Binder substitutions against a SleB domain protein

The target is a cell wall hydrolase SleB domain-containing protein from Paracoccus litorisediminis.

Target sequence: MLIMRPLEIVLSLFLTSGVDPAQYTPADALCLTRVVYHEARGESLKGQKAVAHVVLNRAEDDRYPDDVCAVTKQPAQFAPQVRRKPGRVDEPEAFKRAAKAALGAMAGETDPTHGATHFYAPKGGTRPGWARKMRVAAVVGGHKFLKGRR

Starting minibinder sequence: MSAEERERELREVLELLETAVVRAYDRVGADRAGGREEVRRAGERAFRRYSPRLSRENRERARRNLDRFLRAIASL

A model of the two together, with the target as the first chain:
């Protein structure tokens, strides 16, 4: 069994993507891919791009860090695995699909969430309290995507 | 050189820098104390090798990009 290193996987896809290497680095792509992988690896490509766009929308919003990796590592925002050191990838093909979705979003593919900064999965249990104060901007697969009233 | 040719040259250099950094990162492993320094040095060697072919403006852009990348990779 080959050991798949996540940064090398992301680099190989990054180099053949439409992503501007002056705008993003492979580390940005890895951080974004890990959010998509841990939050949405079972979703369609559109659903995975939607999650990727939430992170990118935050990075362009003054209320959040302007660095993709800093956004993904904010406490209590995403799956705990996202804050841990990258290790071996348990599902390499799912990871590659997440990377392609993340890179598509970074390359400027259409944002299906229309600028959402939040999401949750209704089937995952308790609705977050913050969702009452936001509006649903899109529903894609098993996720609701939300943005503020501004 | 045209603005378009300068931009293509910048992209090529950035890809070389990024490849050098990732190759070093994968070789030394994320959990070694000295590994982060080895990764940084690999990036600096690549910068010295490839950046002189860039314009002053693009060399500054490549410097900022590499510094950002090295900071991010150190925090992984």
């Amino acid at each position: 069994m080959l050991i798949m290193r996540p940064l090398e996987i992301v680099l190989s896809l990054f180099l053949t993507s439409g992503v501007d290497p002056a705008q993003y680095t492979p580390a940005d792509a890895l951080c974004l891919t890990r959010v998509v992988y841990h939050e949405a690896r079972g979703e369609s490509l559109k659903g995975q791009k939607a999650v990727a766009h939430v992170v990118l929308n935050r990075a362009e919003d003054d209320r959040y860090p302007d660095d993709v990796c800093a956004v993904t590592k904010q406490p209590a925002q995403f799956a705990p695995q996202v804050r841990r050191k990258p290790g071996r990838v348990d599902e390499p093909e799912a990871f590659k699909r997440a990377a392609k979705a993340a890179l598509g979003a970074m390359a400027g593919e259409t944002d299906p969430t229309h600028g959402a900064t939040h999401f949750y999965a209704p089937k995952g249990g308790t609705r977050p309290g913050w969702a009452r104060k936001m509006r649903v901007a899109a529903v894609v697969g098993g996720h609701k995507f939300l943005k503020g009233r501004r | 050189m045209s603005a378009e040719e300068r931009e293509r040259e910048l992209r090529e250099v950035l890809e070389l820098l990024e490849t050098a950094v990732v190759r070093a990162y994968d070789r030394v492993g994320a959990d070694r104390a000295g590994g982060r320094e080895e990764v940084r040095r690999a990036g600096e060697r690549a910068f010295r090798r490839y950046s002189p072919r860039l314009s002053r403006e693009n060399r500054e852009r490549a410097r900022r990009n590499l510094d950002r990348f090295l900071r991010a990779i150190a925090s992984l």

All structures and changes in binding described here are computed predictions, not measurements.

Trial 1. Is phenylalanine 69 to serine, in the binder's third helix, better, worse or the same for binding compared with the starting baseline? Prediction: better, and it becomes the baseline. The phenylalanine rests on target Thr25, Pro26 and Ala27, while serine keeps only Thr25. Binder Glu18 now reaches Thr25 and binder Val22 reaches Pro26, so removing the ring may let the first helix settle closer.

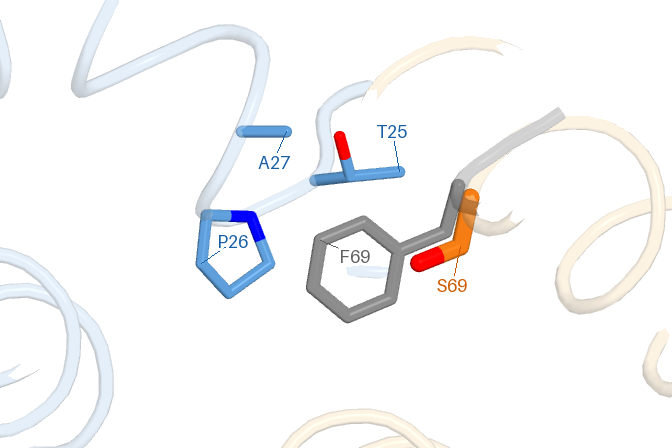
Phenylalanine 69 to serine beside target Thr25, Pro26 and Ala27, with the old side chain gray, the new one orange and target residues blue. These views use one predicted model apiece and draw its polar contacts as dashes; the text follows the consensus of the predictions, so the two can differ.

Trial 2. Is binding lost with arginine 11 to tryptophan and aspartate 26 to methionine, both in the first helix? Prediction: yes, it declines sharply. In the baseline, binder Arg11 lies against target Pro21, and binder Asp26 packs and hydrogen-bonds with target Arg5. The variant has no reliable modelled placement, and neither substitution can be blamed alone.

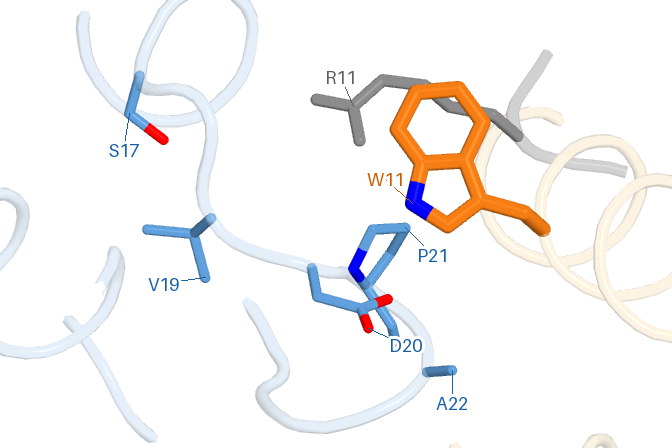
Arginine 11 to tryptophan near target Asp20, Pro21 and Ala22.

Trial 3. Is binding better after alanine 72 to lysine and isoleucine 73 to leucine in the third helix, or not? Prediction: better, yes, and both are carried forward. Alanine only grazes the target, whereas lysine forms salt bridges with target Asp28 and Asp67, displacing binder Arg68 as Asp28's partner. Leucine touches target Leu7 more lightly than isoleucine does. Pairing opposite charges plausibly helps, though the substitutions are not tested separately.

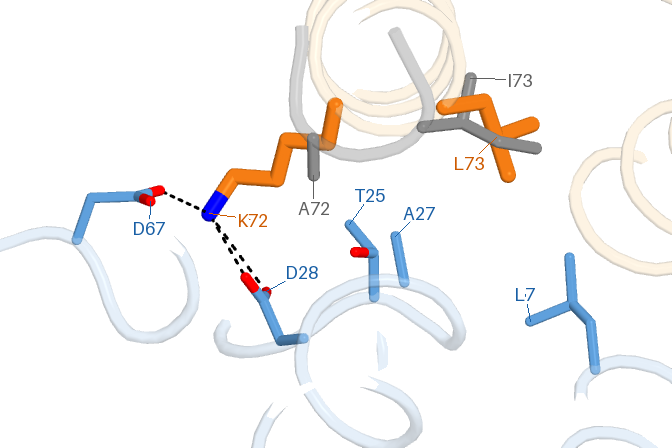
Alanine 72 to lysine and isoleucine 73 to leucine, with target Leu7, Asp28 and Asp67.

Trial 4. Does aspartate 26 to glutamate leave binding intact? Prediction: yes, essentially untouched, so the baseline stands. Aspartate hydrogen-bonds to the backbone of target Glu8, despite their like charges. The longer glutamate keeps that bond, adds one to the backbone of target Leu7 and still packs against target Arg5. Either acid appears to suit this spot.

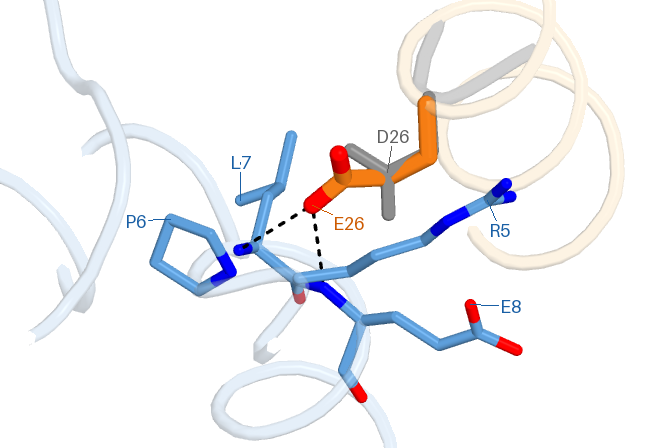
Aspartate 26 to glutamate beside target Arg5, Leu7 and Glu8.

Trial 5. Is arginine 68 to asparagine, in the third helix, expected to keep, gain or lose binding? Prediction: likely to keep it, and the baseline stays. Arginine hydrogen-bonds to the backbone of target Pro21, Ala22 and Gln23, while asparagine merely brushes target Thr25. Those bonds seem dispensable, perhaps because water satisfies an exposed loop about as well.

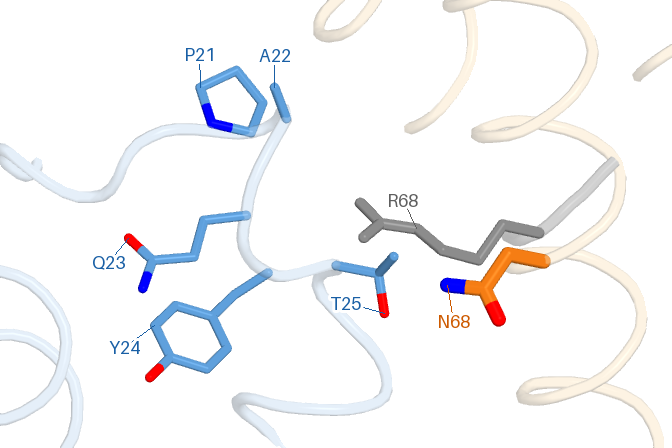
Arginine 68 to asparagine along the target loop from Pro21 to Thr25.

Trial 6. With valine 22 to glutamate in the first helix and arginine 68 to leucine, is binding better, worse or the same? Prediction: much worse. The complex cannot be modelled with confidence. Binder Val22 normally nestles among target Leu7, Leu11 and Pro26, where burying a charge would be costly. Since asparagine is tolerated at 68, glutamate is the likelier culprit, but leucine is not cleared.

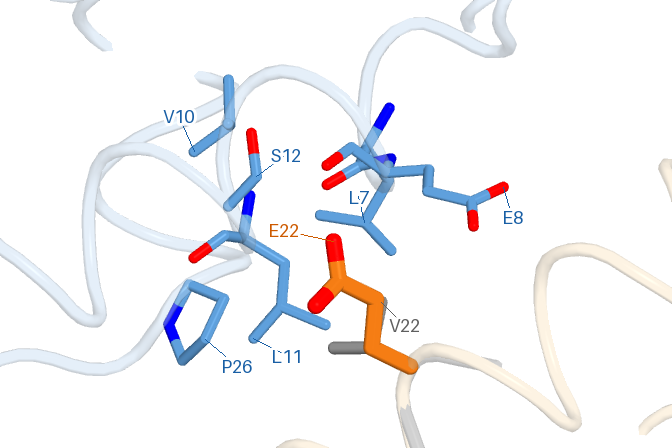
Valine 22 to glutamate, laid onto the earlier design's pose, near target Leu7, Leu11 and Pro26.

Trial 7. Is binding lost with aspartate 26 to arginine? Prediction: yes, it falls steeply. Arginine makes a salt bridge with target Glu8 and packs against target Met4, but gives up the Arg5 contacts and the bond to Glu8's backbone. Accepting backbone hydrogen bonds, which both acids can do, may matter more here than pairing with Glu8's charge.

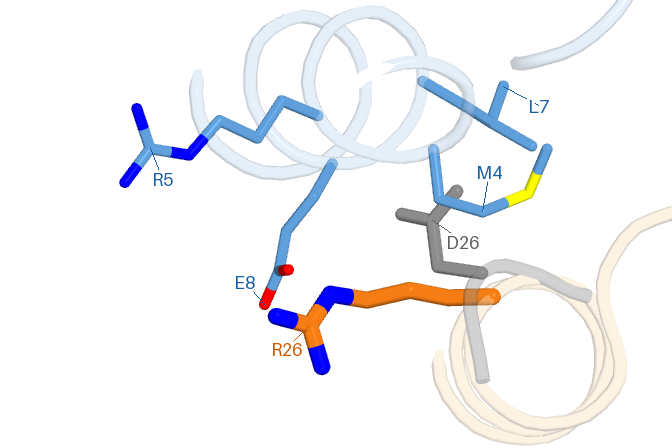
Aspartate 26 to arginine with target Met4, Arg5 and Glu8.

Trial 8. Is binding better after glutamate 18 to tyrosine in the first helix, or not? Prediction: better, yes, and tyrosine joins the baseline. Glutamate packs only against target Pro26. Tyrosine spreads across target Phe14, Pro21, Thr25 and Pro26 and hydrogen-bonds to Pro21's backbone, a bond that binder Arg68 gives up. An aromatic ring with a polar tip seems well matched to this largely nonpolar patch. Binder Arg11 also gains a salt bridge with target Asp20.

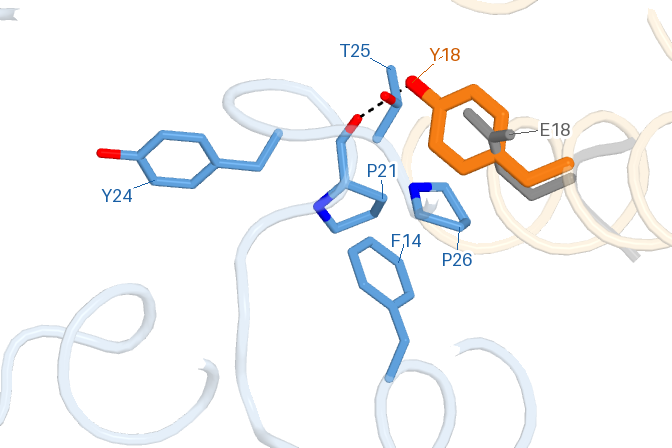
Glutamate 18 to tyrosine among target Phe14, Pro21, Thr25 and Pro26.

Trial 9. Do aspartate 31 to methionine, in a binder loop, and leucine 76 to valine, at the chain's end, leave binding intact? Prediction: no, they impair it. Methionine drops the aspartate's salt bridge with target Lys85 and finds no lasting partner. Leucine packs against target Leu30 and Pro86, whereas the shorter valine only skims the surface. Either loss could be responsible.

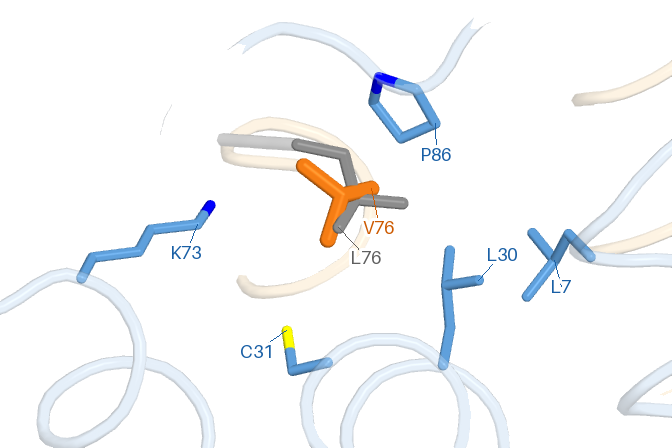
Leucine 76 to valine near target Leu30, Cys31, Lys73 and Pro86.

Trial 10. Should lysine 72 to tryptophan keep, gain or lose binding? Prediction: likely to lose a great deal. Tryptophan packs against target Asp67, Cys69 and Ala70 and hydrogen-bonds to Asp67, but the lysine's salt bridges vanish. Binder Ser75 also loses its backbone bond to target Lys73, and binder Leu76 leaves target Leu30. The neutral, bulky ring probably fits the acidic site poorly and disturbs the binder's tail.

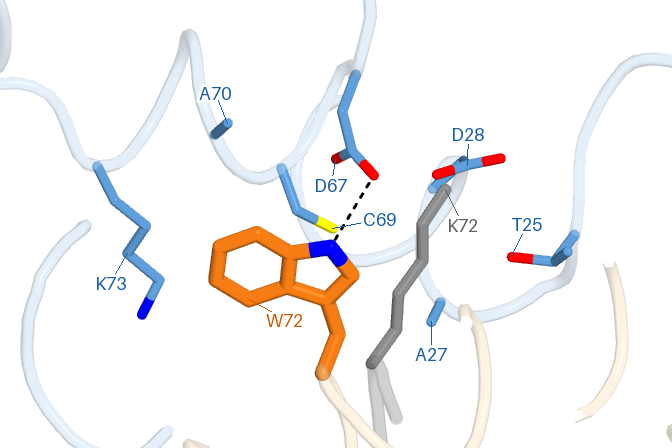
Lysine 72 to tryptophan with target Asp28, Asp67, Cys69 and Ala70.

Trial 11. Is asparagine 65 to phenylalanine, in the third helix, better, worse or the same for binding? Prediction: far worse. Asparagine has only glancing contacts, while phenylalanine presses onto target Pro21, Thr25 and Pro26, the patch binder Tyr18 uses. Tyr18 finds new partners, and binder Arg11, Leu14 and Glu15 lose contacts with the target's Asp20 to Ala22 stretch. The ring may be crowding the first helix out of place.

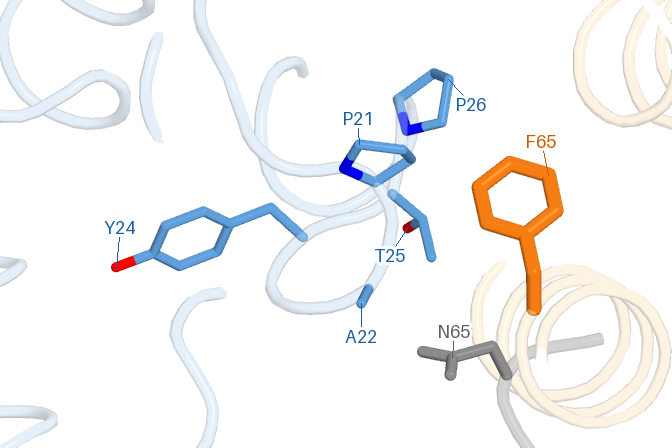
Asparagine 65 to phenylalanine beside target Pro21, Thr25 and Pro26.

Trial 12. Is binding lost with arginine 61 to phenylalanine in the third helix? Prediction: yes, it declines. Arginine hardly reaches target Ala22, whereas phenylalanine packs against it, and binder Glu7 is no longer near the like charge of target Asp20. Both changes look helpful, so the contacts do not explain the result.

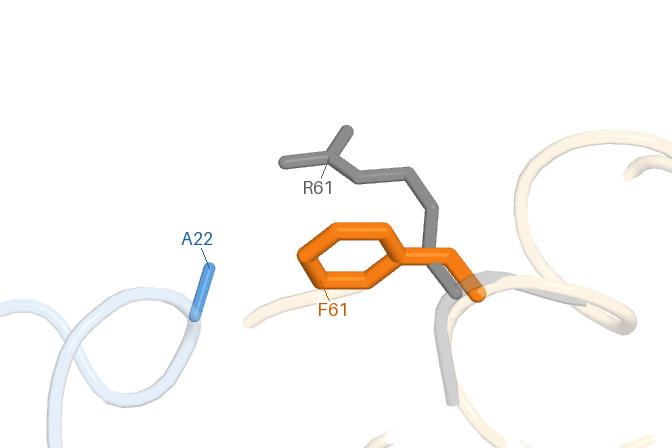
Arginine 61 to phenylalanine next to target Ala22.

Trial 13. Is binding better after asparagine 65 to histidine, or not? Prediction: not better, about unchanged, and asparagine stays. Histidine firms up a light contact with target Ala22, and binder Arg68 gains a salt bridge with target Asp67. Unlike phenylalanine, this smaller, polar ring stays off the Tyr18 patch, which may be why it is tolerated.

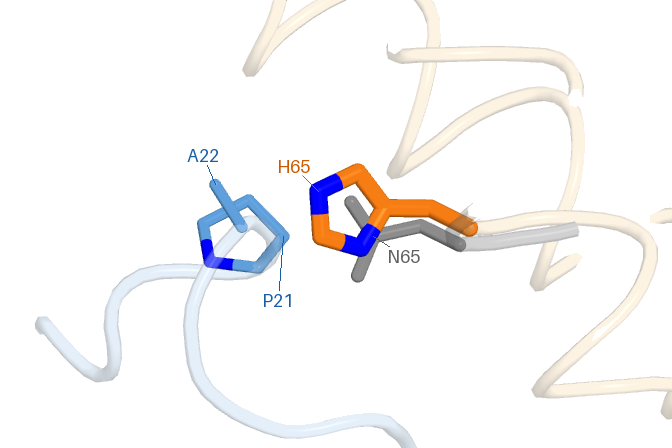
Asparagine 65 to histidine near target Pro21 and Ala22.

Trial 14. Do tyrosine 18 to valine and arginine 68 to tyrosine leave binding intact? Prediction: no, they impair it severely. No dependable arrangement of the complex emerges. Valine lacks the ring and hydroxyl with which binder Tyr18 engages the target, and tyrosine replaces an arginine bonded to target Gln23's backbone. Trial 8 suggests that position 18 matters, but added bulk at 68 could also hurt.

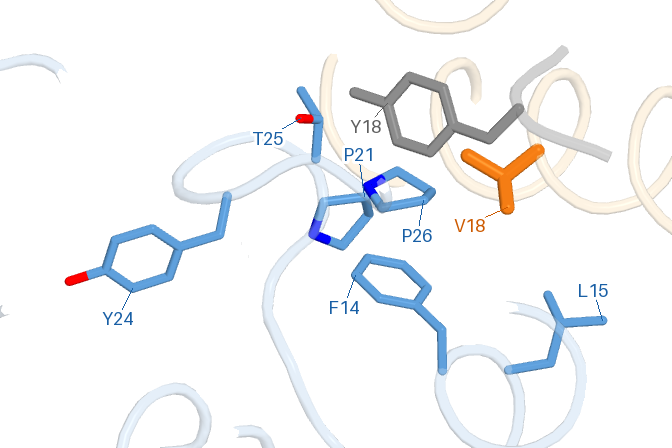
Tyrosine 18 to valine with target Phe14, Pro21, Thr25 and Pro26.

Trial 15. Is arginine 11 to lysine expected to keep, gain or lose binding? Prediction: likely to keep it, with the baseline retained. Lysine still lies against target Pro21 but lacks arginine's salt bridge to target Asp20. That bridge appears to contribute little, as is common for exposed charge pairs.

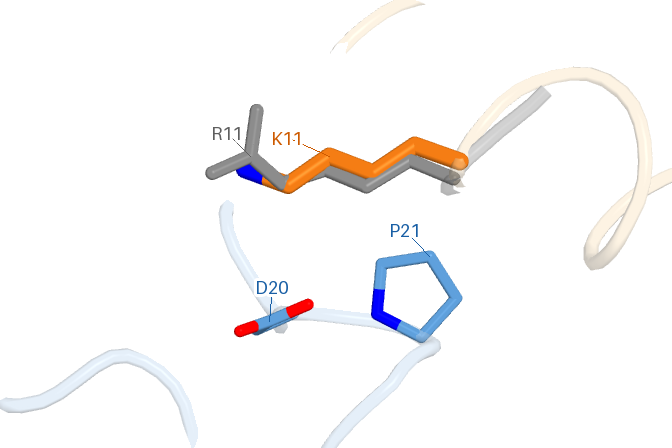
Arginine 11 to lysine beside target Asp20 and Pro21.

Trial 16. With glutamate 4 to alanine in the first helix and aspartate 67 to glutamate in the third, is binding better, worse or the same? Prediction: about the same, and neither is adopted. Neither binder position holds a stable contact with the target before or after. Binder Arg68 regains a salt bridge with target Asp28, without evident benefit.

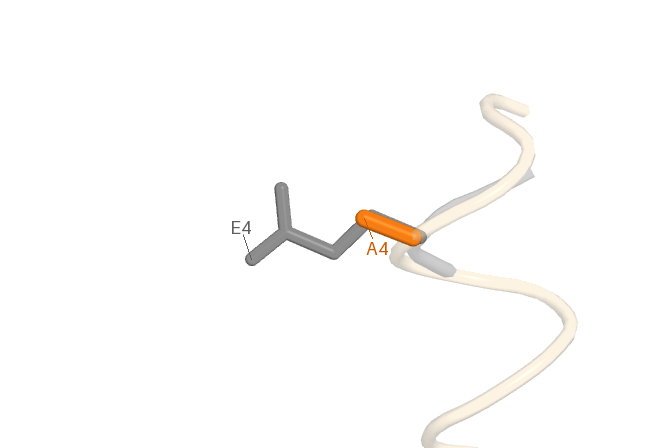
Glutamate 4 to alanine, with no target residue close enough to be drawn.

Trial 17. Is binding lost with serine 69 to alanine? Prediction: no, it is preserved, and serine stays. Both side chains pack against target Thr25, so the hydroxyl seems unnecessary. The gain in trial 1 probably comes from small size.

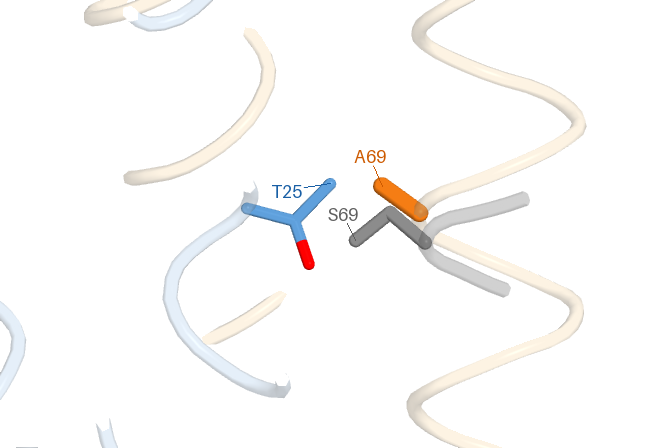
Serine 69 to alanine against target Thr25.

The best design overall is the baseline from trial 8, carrying Tyr18, Ser69, Lys72 and Leu73. It is predicted to bind far better than the start, with a confidently modelled interface.

Final sequence: MSAEERERELREVLELLYTAVVRAYDRVGADRAGGREEVRRAGERAFRRYSPRLSRENRERARRNLDRSLRKLASL

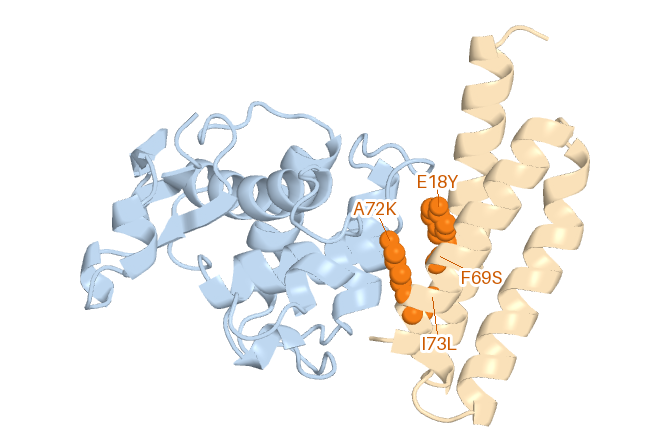
The whole final complex, with the target pale blue, the binder pale orange and side chains that differ from the start as orange spheres.

The predictions favor a binder whose first helix covers the target's nonpolar surface, with tyrosine at 18 against target Phe14, Pro21, Thr25 and Pro26. Binder position 26 suits an acid beside target Arg5 and the Glu8 backbone. On the third helix, they favor serine or alanine at 69 and lysine at 72, facing target Asp28 and Asp67.

Evidence from paired substitutions, which is less certain, supports keeping nonpolar Val22 against target Leu7 and Leu11, Asp31 opposite target Lys85, and Leu76 on target Leu30 and Pro86. There is more latitude at binder positions 11 and 68, which accept lysine and asparagine respectively.

The predictions disfavor arginine at binder position 26, tryptophan at 72 and phenylalanine at 61, 65 or 69. Extra aromatic packing appears to pay at 18, while the third helix tends to fare better with small or polar side chains at these positions.